User: The target is a heme-binding protein from Alphaproteobacteria. Where does this 69-residue minibinder sit on it?

Target: MWTKLVLTTQDARHIMNAARVEATRRRLEVSIAVVDDAGILILLERLEGARLHTPDAATLKARTAAIARTTTATLQGQVSTNPALLSFPGRMPLSGGVPLVFQEHIVGGVGSSGAQPDEDEAVCQAALVALRELPING

Starting binder: SRDAVKEYLKEQIRRFLRVQLGLDDLDIDARYEDRRYRVDVTTEDGDEMYAIAKPDPDDPDLFEPSMKI

In silico complex, binder last:
Amino acid sequence: MWTKLVLTTQDARHIMNAARVEATRRRLEVSIAVVDDAGILILLERLEGARLHTPDAATLKARTAAIARTTTATLQGQVSTNPALLSFPGRMPLSGGVPLVFQEHIVGGVGSSGAQPDEDEAVCQAALVALRELPING
Amino acid sequence: SRDAVKEYLKEQIRRFLRVQLGLDDLDIDARYEDRRYRVDVTTEDGDEMYAIAKPDPDDPDLFEPSMKI
């Protein structure tokens, strides 16, 4: 039996706020999702103007990054040699999902949908930066 | 042929969107431009998505995808 780091709801709000600030600064109409390390949704924010499919897509990107333990941009590059990645239910191997890493542990995932692939990625990277700035002791 | 690749990509995108996002009734168009395939998707509600598939220069059966979803 061993302990693990767990992303709290308050931590999730902190990193969501950073992602929203970045998306707003870029004037993006996106949905942003934060999931735990099992890929279960903690927070979802649909920004003004984000299109109908974006909440589900952002959630799936976040989950995919958390479970696969790599960015969905990396997985997107692998689709050409492993097209089964497109068929696995509950996965979105498309750019815009980033694993949330704290002190070398994956504690969850963040996803963004509704912008260009590099813009969705940048929104997620802002969340990751904010996570890294959290104090170790809480 | 390029026409065969276009139909293949349209079918893959249609299936992907149905399975992952529950989207049906899609208007899907595929084109080959600038050495890449572009597949444009429009939903009944007017949402627009696209996929780009760039053939691998070393293996024409492989594609480098990029999608806005």
């Amino acid at each position: 039996m061993w302990t693990k780091l767990v992303l709290t709801t308050q931590d999730a709000r902190h990193i969501m706020n950073a992602a929203r600030v970045e998306a707003t600064r870029r004037r993006l109409e996106v949905s942003i999702a934060v999931v735990d390390d099992a890929g279960i949704l903690i927070l979802l924010e649909r920004l003004e103007g984000a299109r109908l499919h974006t909440p589900d897509a952002a959630t799936l990107k976040a989950r995919t990054a958390a479970i696969a333990r790599t960015t969905t941009a990396t997985l997107q590059g692998q689709v050409s040699t492993n097209p089964a990645l497109l068929s696995f239910p509950g996965r979105m191997p498309l750019s815009g999902g980033v694993p949330l890493v704290f002190q070398e542990h994956i504690v969850g995932g963040v996803g963004s949908s509704g912008a260009q692939p590099d813009e969705d990625e940048a929104v997620c990277q802002a969340a990751l930066v904010a996570l890294r700035e959290l104090p170790i002791n809480g | 042929s390029r026409d065969a690749v276009k139909e293949y990509l349209k079918e893959q995108i249609r299936r992907f969107l149905r399975v992952q996002l529950g989207l049906d009734d899609l208007d899907i168009d595929a084109r080959y431009e600038d050495r890449r395939y572009r597949v444009d998707v429009t939903t009944e509600d007017g949402d627009e998505m696209y996929a780009i598939a760039k053939p691998d220069p070393d293996d024409p059966d492989l594609f480098e995808p990029s999608m806005k979803i």

Model: The binder's first helix lies against target Leu86, Met92 and Leu94, its third strand meets target Arg51, Leu52 and His53, and its tail reaches target Lys61 and Ser113. All structures and outcomes here are computed, not measured.

User: Is binding up, down or flat after Val19→Ile/Glu64→Asp/Pro65→Ile?

Model: Up, by prediction, so these swaps carry forward. In the first helix, Ile19 reaches target Pro89, where valine has no stable contact. In the fourth strand, position 64 still grazes target Ser80, while Ile65 keeps the backbone hydrogen bond to target Gln76 and shifts its packing from Val79 to Ser80. Binder Ile69 gains a backbone hydrogen bond with target Gly114. No single swap can take the credit.

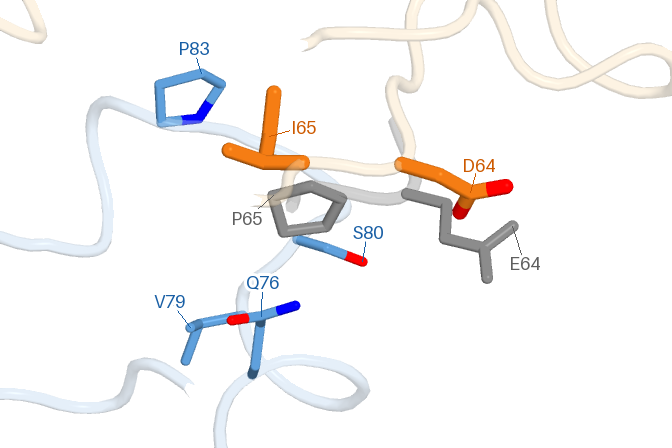
Pro65→Ile and Glu64→Asp, with old side chains gray and new ones orange, beside target Gln76, Val79, Ser80 and Pro83 in blue. In every panel, a dashed line is a polar contact in that particular model; some don't hold up in repeat predictions, and the text doesn't count them.

User: How does Arg15→His affect recognition of the target?

Model: Predicted recognition looks essentially the same, so Arg15 stays. This helix arginine only brushes target Ser87, and histidine's loss of that touch appears to cost little.

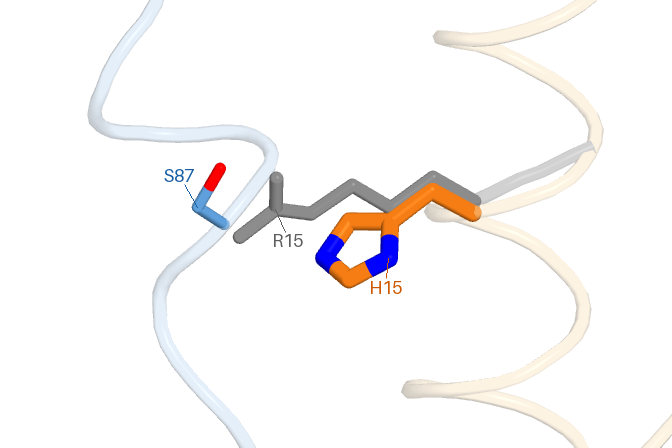
Arg15→His beside target Ser87.

User: Suppose Ile19→Phe is present. Does the binder become poorer?

Model: Yes, it is predicted to be poorer. Phenylalanine keeps target Pro89 and adds Ser87, but binder Leu62 loses its contact with target Thr81. The bulkier ring may shift how the binder sits.

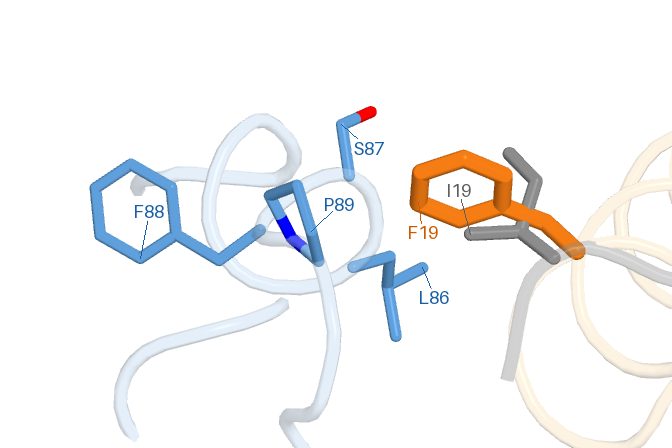
Ile19→Phe beside target Leu86, Ser87, Phe88 and Pro89.

User: Is Phe16→Tyr/Asp47→Leu/Lys68→Arg an improvement or a regression over the best design so far?

Model: A large predicted regression, with no reliable placement of the binder. Beforehand, helix residue Phe16 nestles against target Leu86, Met92, Pro93 and Leu94. On the strands, Asp47 hydrogen-bonds to target Leu52 and His53, and Lys68 rests on target Ala115. Burying a hydroxyl or removing those hydrogen bonds could hurt, but this candidate cannot separate the causes.

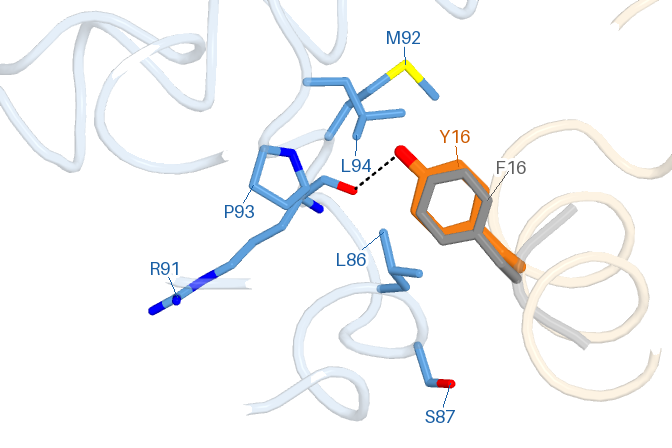
Phe16→Tyr among target Leu86, Met92, Pro93 and Leu94.

User: Is the Asp61→Thr candidate a poorer binder?

Model: No, it is predicted to bind better, and the swap is kept. Neither residue at this loop position holds a target contact, so the effect is probably indirect. Binder Tyr8 now meets target Pro83, while target Ser87 gains packing from binder Arg15 and a hydrogen bond from the Phe16 backbone.

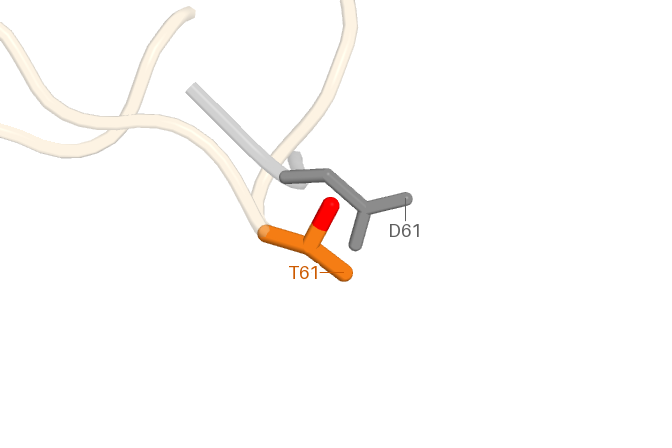
Asp61→Thr, with no target residue close enough to draw.

User: Is Gln12→His an upgrade or a downgrade?

Model: A predicted downgrade. Glutamine, in the first helix, lies against target Pro83 and Ala84, whereas histidine finds no lasting partner. The contacts just gained by binder Tyr8, Arg15 and Phe16 also vanish. The rigid, polar ring may suit this nonpolar patch poorly.

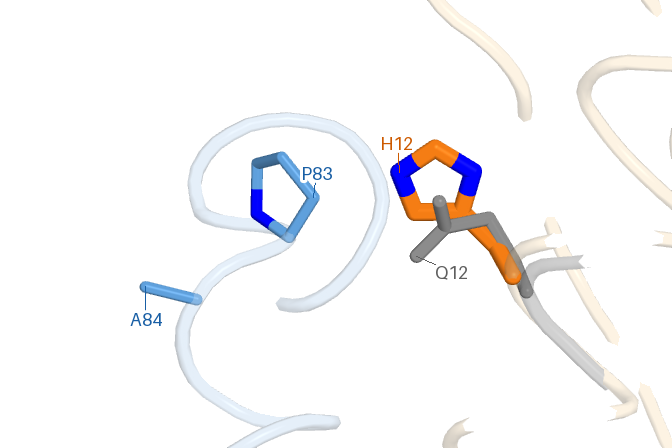
Gln12→His beside target Pro83 and Ala84.

User: After Arg15→Asn, is binding up, down or flat?

Model: Flat in the prediction, so arginine remains. Asparagine gives up the packing on target Ser87, binder Tyr8 leaves target Pro83, and binder Gln12 leaves Pro83 and Ala84. Those contacts therefore seem dispensable here.

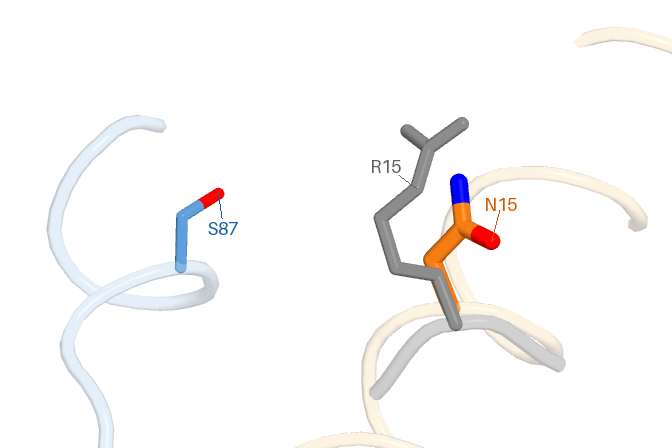
Arg15→Asn beside target Ser87.

User: What does Leu9→Asp do to recognition?

Model: Predicted recognition suffers greatly, and no trustworthy bound arrangement emerges. Leu9, in the first helix, rests against target Pro83. A charge there may disrupt that nonpolar contact, the binder's own fold, or both.

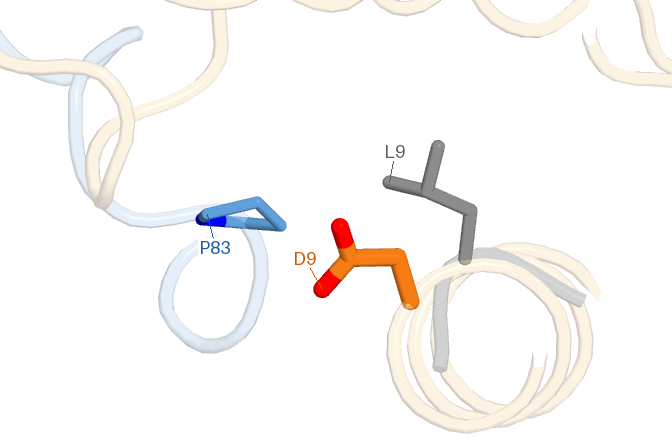
Leu9→Asp near target Pro83, with the variant laid onto the earlier design's pose.

User: With Leu23→Ala, would the binder be poorer?

Model: No, it is expected to bind about as well, and leucine stays. This loop leucine leans on target His53, which alanine only skims, suggesting that the contact adds little.

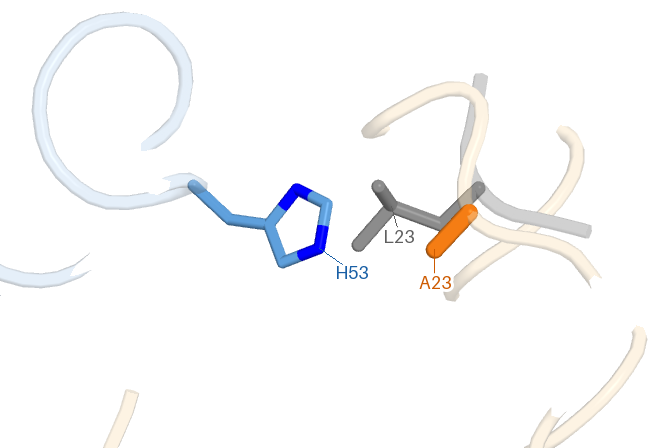
Leu23→Ala beside target His53.

User: Is Gln12→Leu an improvement or a regression?

Model: A predicted improvement, making this the best design so far. Position 12 trades target Pro83 and Ala84 for Leu86, plausibly extending the hydrophobic contact made by binder Phe16. The same Tyr8, Arg15 and Phe16 contacts disappear as with histidine, so the difference probably lies in the side chain itself.

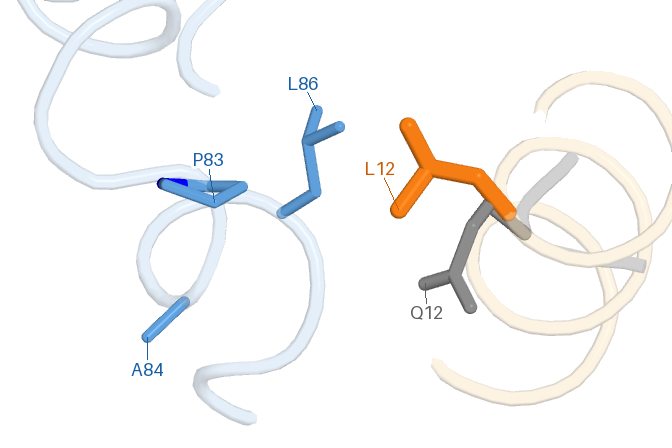
Gln12→Leu beside target Pro83, Ala84 and Leu86.

User: Does Met49→Gln bind more poorly than the best design so far?

Model: Yes, far more poorly, as modelled. Both residues touch target His53 from the third strand, but their neighbours change. Binder Asp47 loses its packing on His53 and its hydrogen bond to that residue's backbone, and binder Gly46 loses its hydrogen bond to target Arg51. A new salt bridge from Asp47 to Arg51 apparently cannot compensate. Nonpolar methionine may keep this network aligned.

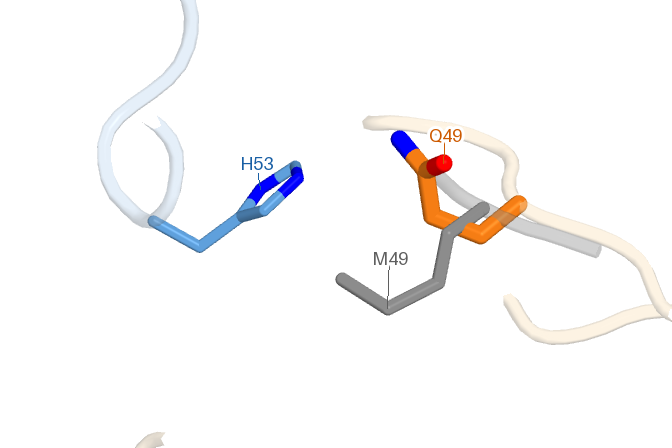
Met49→Gln beside target His53.

User: Is Pro57→Asp an upgrade or a downgrade?

Model: Neither; it is a predicted sideways move and is not kept. This loop position makes no persistent target contact with either residue.

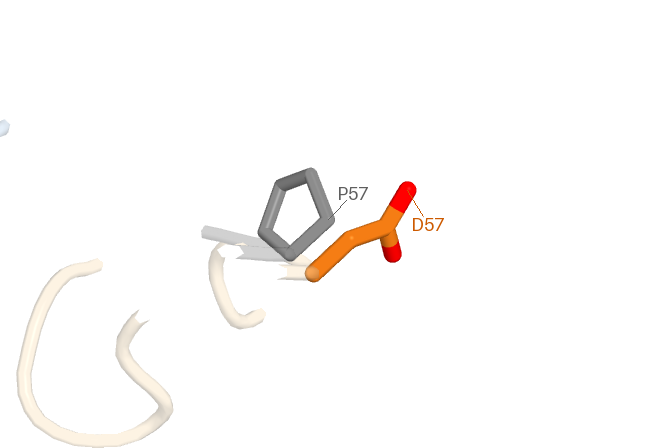
Pro57→Asp, with no target residue near enough to show.

User: Up, down or flat: binding after Asp56→Trp in the binder?

Model: Predicted binding goes up, and the swap carries forward. Aspartate in this loop holds no target contact, whereas tryptophan lies against target Ser80 and Thr81. Its broad ring probably covers surface that the short aspartate cannot reach.

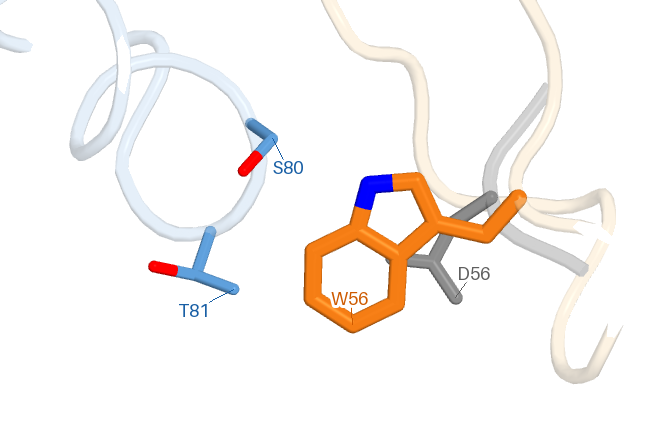
Binder Asp56→Trp beside target Ser80 and Thr81.

User: How does recognition respond to Phe63→Ser?

Model: It is predicted to suffer. Phenylalanine, in the fourth strand, hardly meets target Ser80. With serine, the backbone hydrogen-bonds to Ser80 and binder Ile65 packs there too, but binder Trp56 loses both Ser80 and Thr81. The phenyl ring may help position the tryptophan's loop.

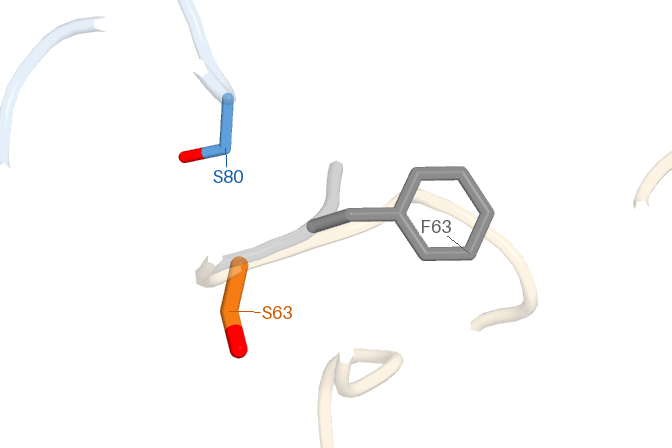
Phe63→Ser beside target Ser80.

User: Suppose the binder carries Ile13→Val/Asp25→Asn/Phe63→Pro. Is it poorer?

Model: Yes, predicted binding is poorer. Helix position 13 and loop position 25 still lack stable target contacts, and position 63 still grazes target Ser80. Elsewhere, a hydrogen bond to target His53 passes from binder Asp47 to Asp45, and one to target Arg51 from binder Gly46 to Glu48. Binder Leu23 gains target His53, while binder Leu21 loses target Ala57. Proline may distort the strand, but its effect is not isolated.

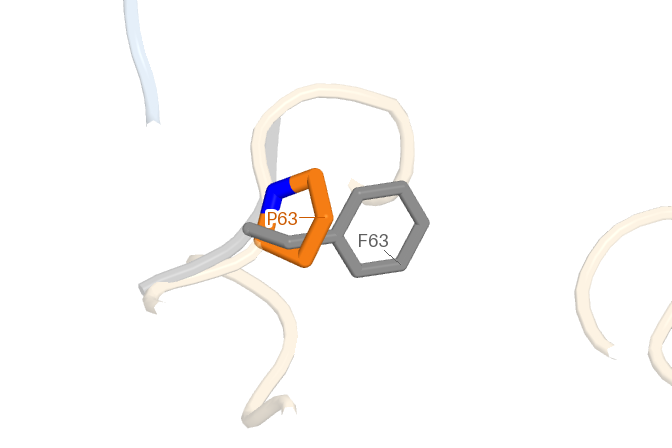
Phe63→Pro, with no target residue within drawing range.

User: Is Arg36→Lys an improvement or a regression?

Model: Neither; it is computed to perform on par, so Arg36 stays. The swap preserves a positive charge in the second strand, where neither residue steadily engages the target.

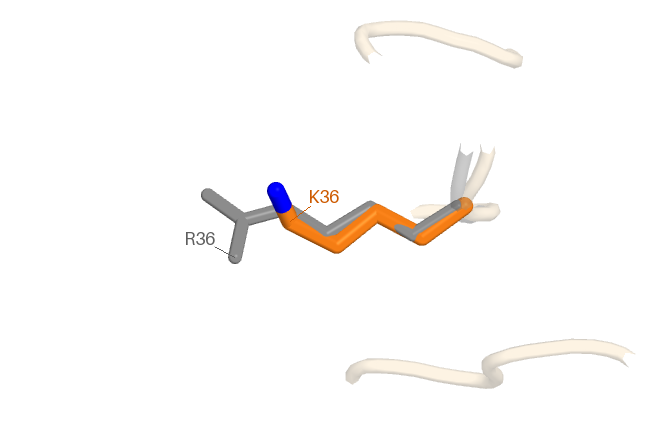
Arg36→Lys, with no target residue close enough to appear.

User: Is the Asp47→Trp candidate a poorer binder?

Model: Yes, it is predicted to be much poorer. Aspartate fits against target Arg51, Leu52 and His53, hydrogen-bonding to the backbone of the latter two and to the histidine side chain. Tryptophan touches target Arg51, His53 and Thr54, and binder Leu23 gains His53, but those hydrogen bonds are gone. Bulk seems a poor substitute for a small, well-placed acceptor.

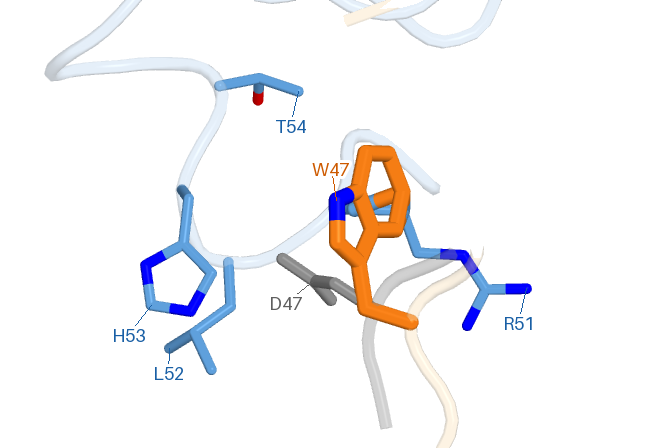
Asp47→Trp among target Arg51, Leu52, His53 and Thr54.

User: Is Ser66→Asp an upgrade or a downgrade?

Model: A large predicted downgrade. Serine in the fourth strand only brushes target Gln76. Aspartate hydrogen-bonds to it, but binder Ile69 loses its packing on target Met92. The tail may be displaced, though the contacts hardly explain so large a drop.

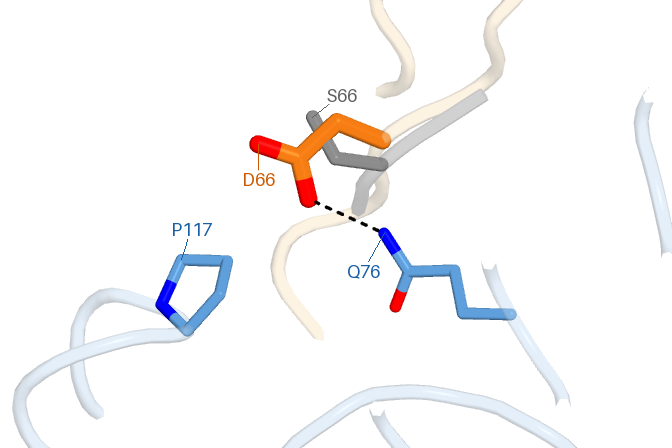
Ser66→Asp beside target Gln76 and Pro117.

User: Which design is best overall?

Model: The one carrying Gln12→Leu/Val19→Ile/Asp56→Trp/Asp61→Thr/Glu64→Asp/Pro65→Ile. It is predicted to bind far better than the starting design, with a confidently modelled interface.

Final binder: SRDAVKEYLKELIRRFLRIQLGLDDLDIDARYEDRRYRVDVTTEDGDEMYAIAKPWPDDPTLFDISMKI

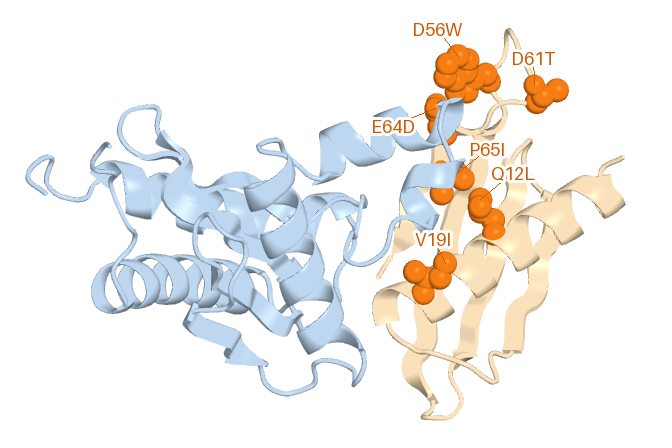
The whole final complex, with the target pale blue, the binder pale orange and side chains that differ from the start as orange spheres.

User: What does this target want from a binder?

Model: The predictions favor a nonpolar face on the first helix: leucine at 9, Leu12 and Phe16 against target Leu86, and isoleucine rather than phenylalanine at 19, beside target Pro89. Around target His53, they favor a small hydrogen-bond acceptor, Asp47, supported by nonpolar Met49. In the binder's loop, they favor tryptophan at 56, over target Ser80 and Thr81, and threonine over aspartate at 61.

Binder Gln20 hydrogen-bonds to the target backbone, Leu21 packs near target His53 and Met92, and Met67 and Ile69 cover target Leu94, although no swap tests these residues. Binder positions 15, 23, 36 and 57 tolerate the swaps tried.

The predictions disfavor aspartate at 9 or 66, histidine at 12, tryptophan at 47, glutamine at 49 and serine in place of Phe63. An added hydrogen bond or salt bridge does not ensure better predicted binding when other contacts are lost along with it.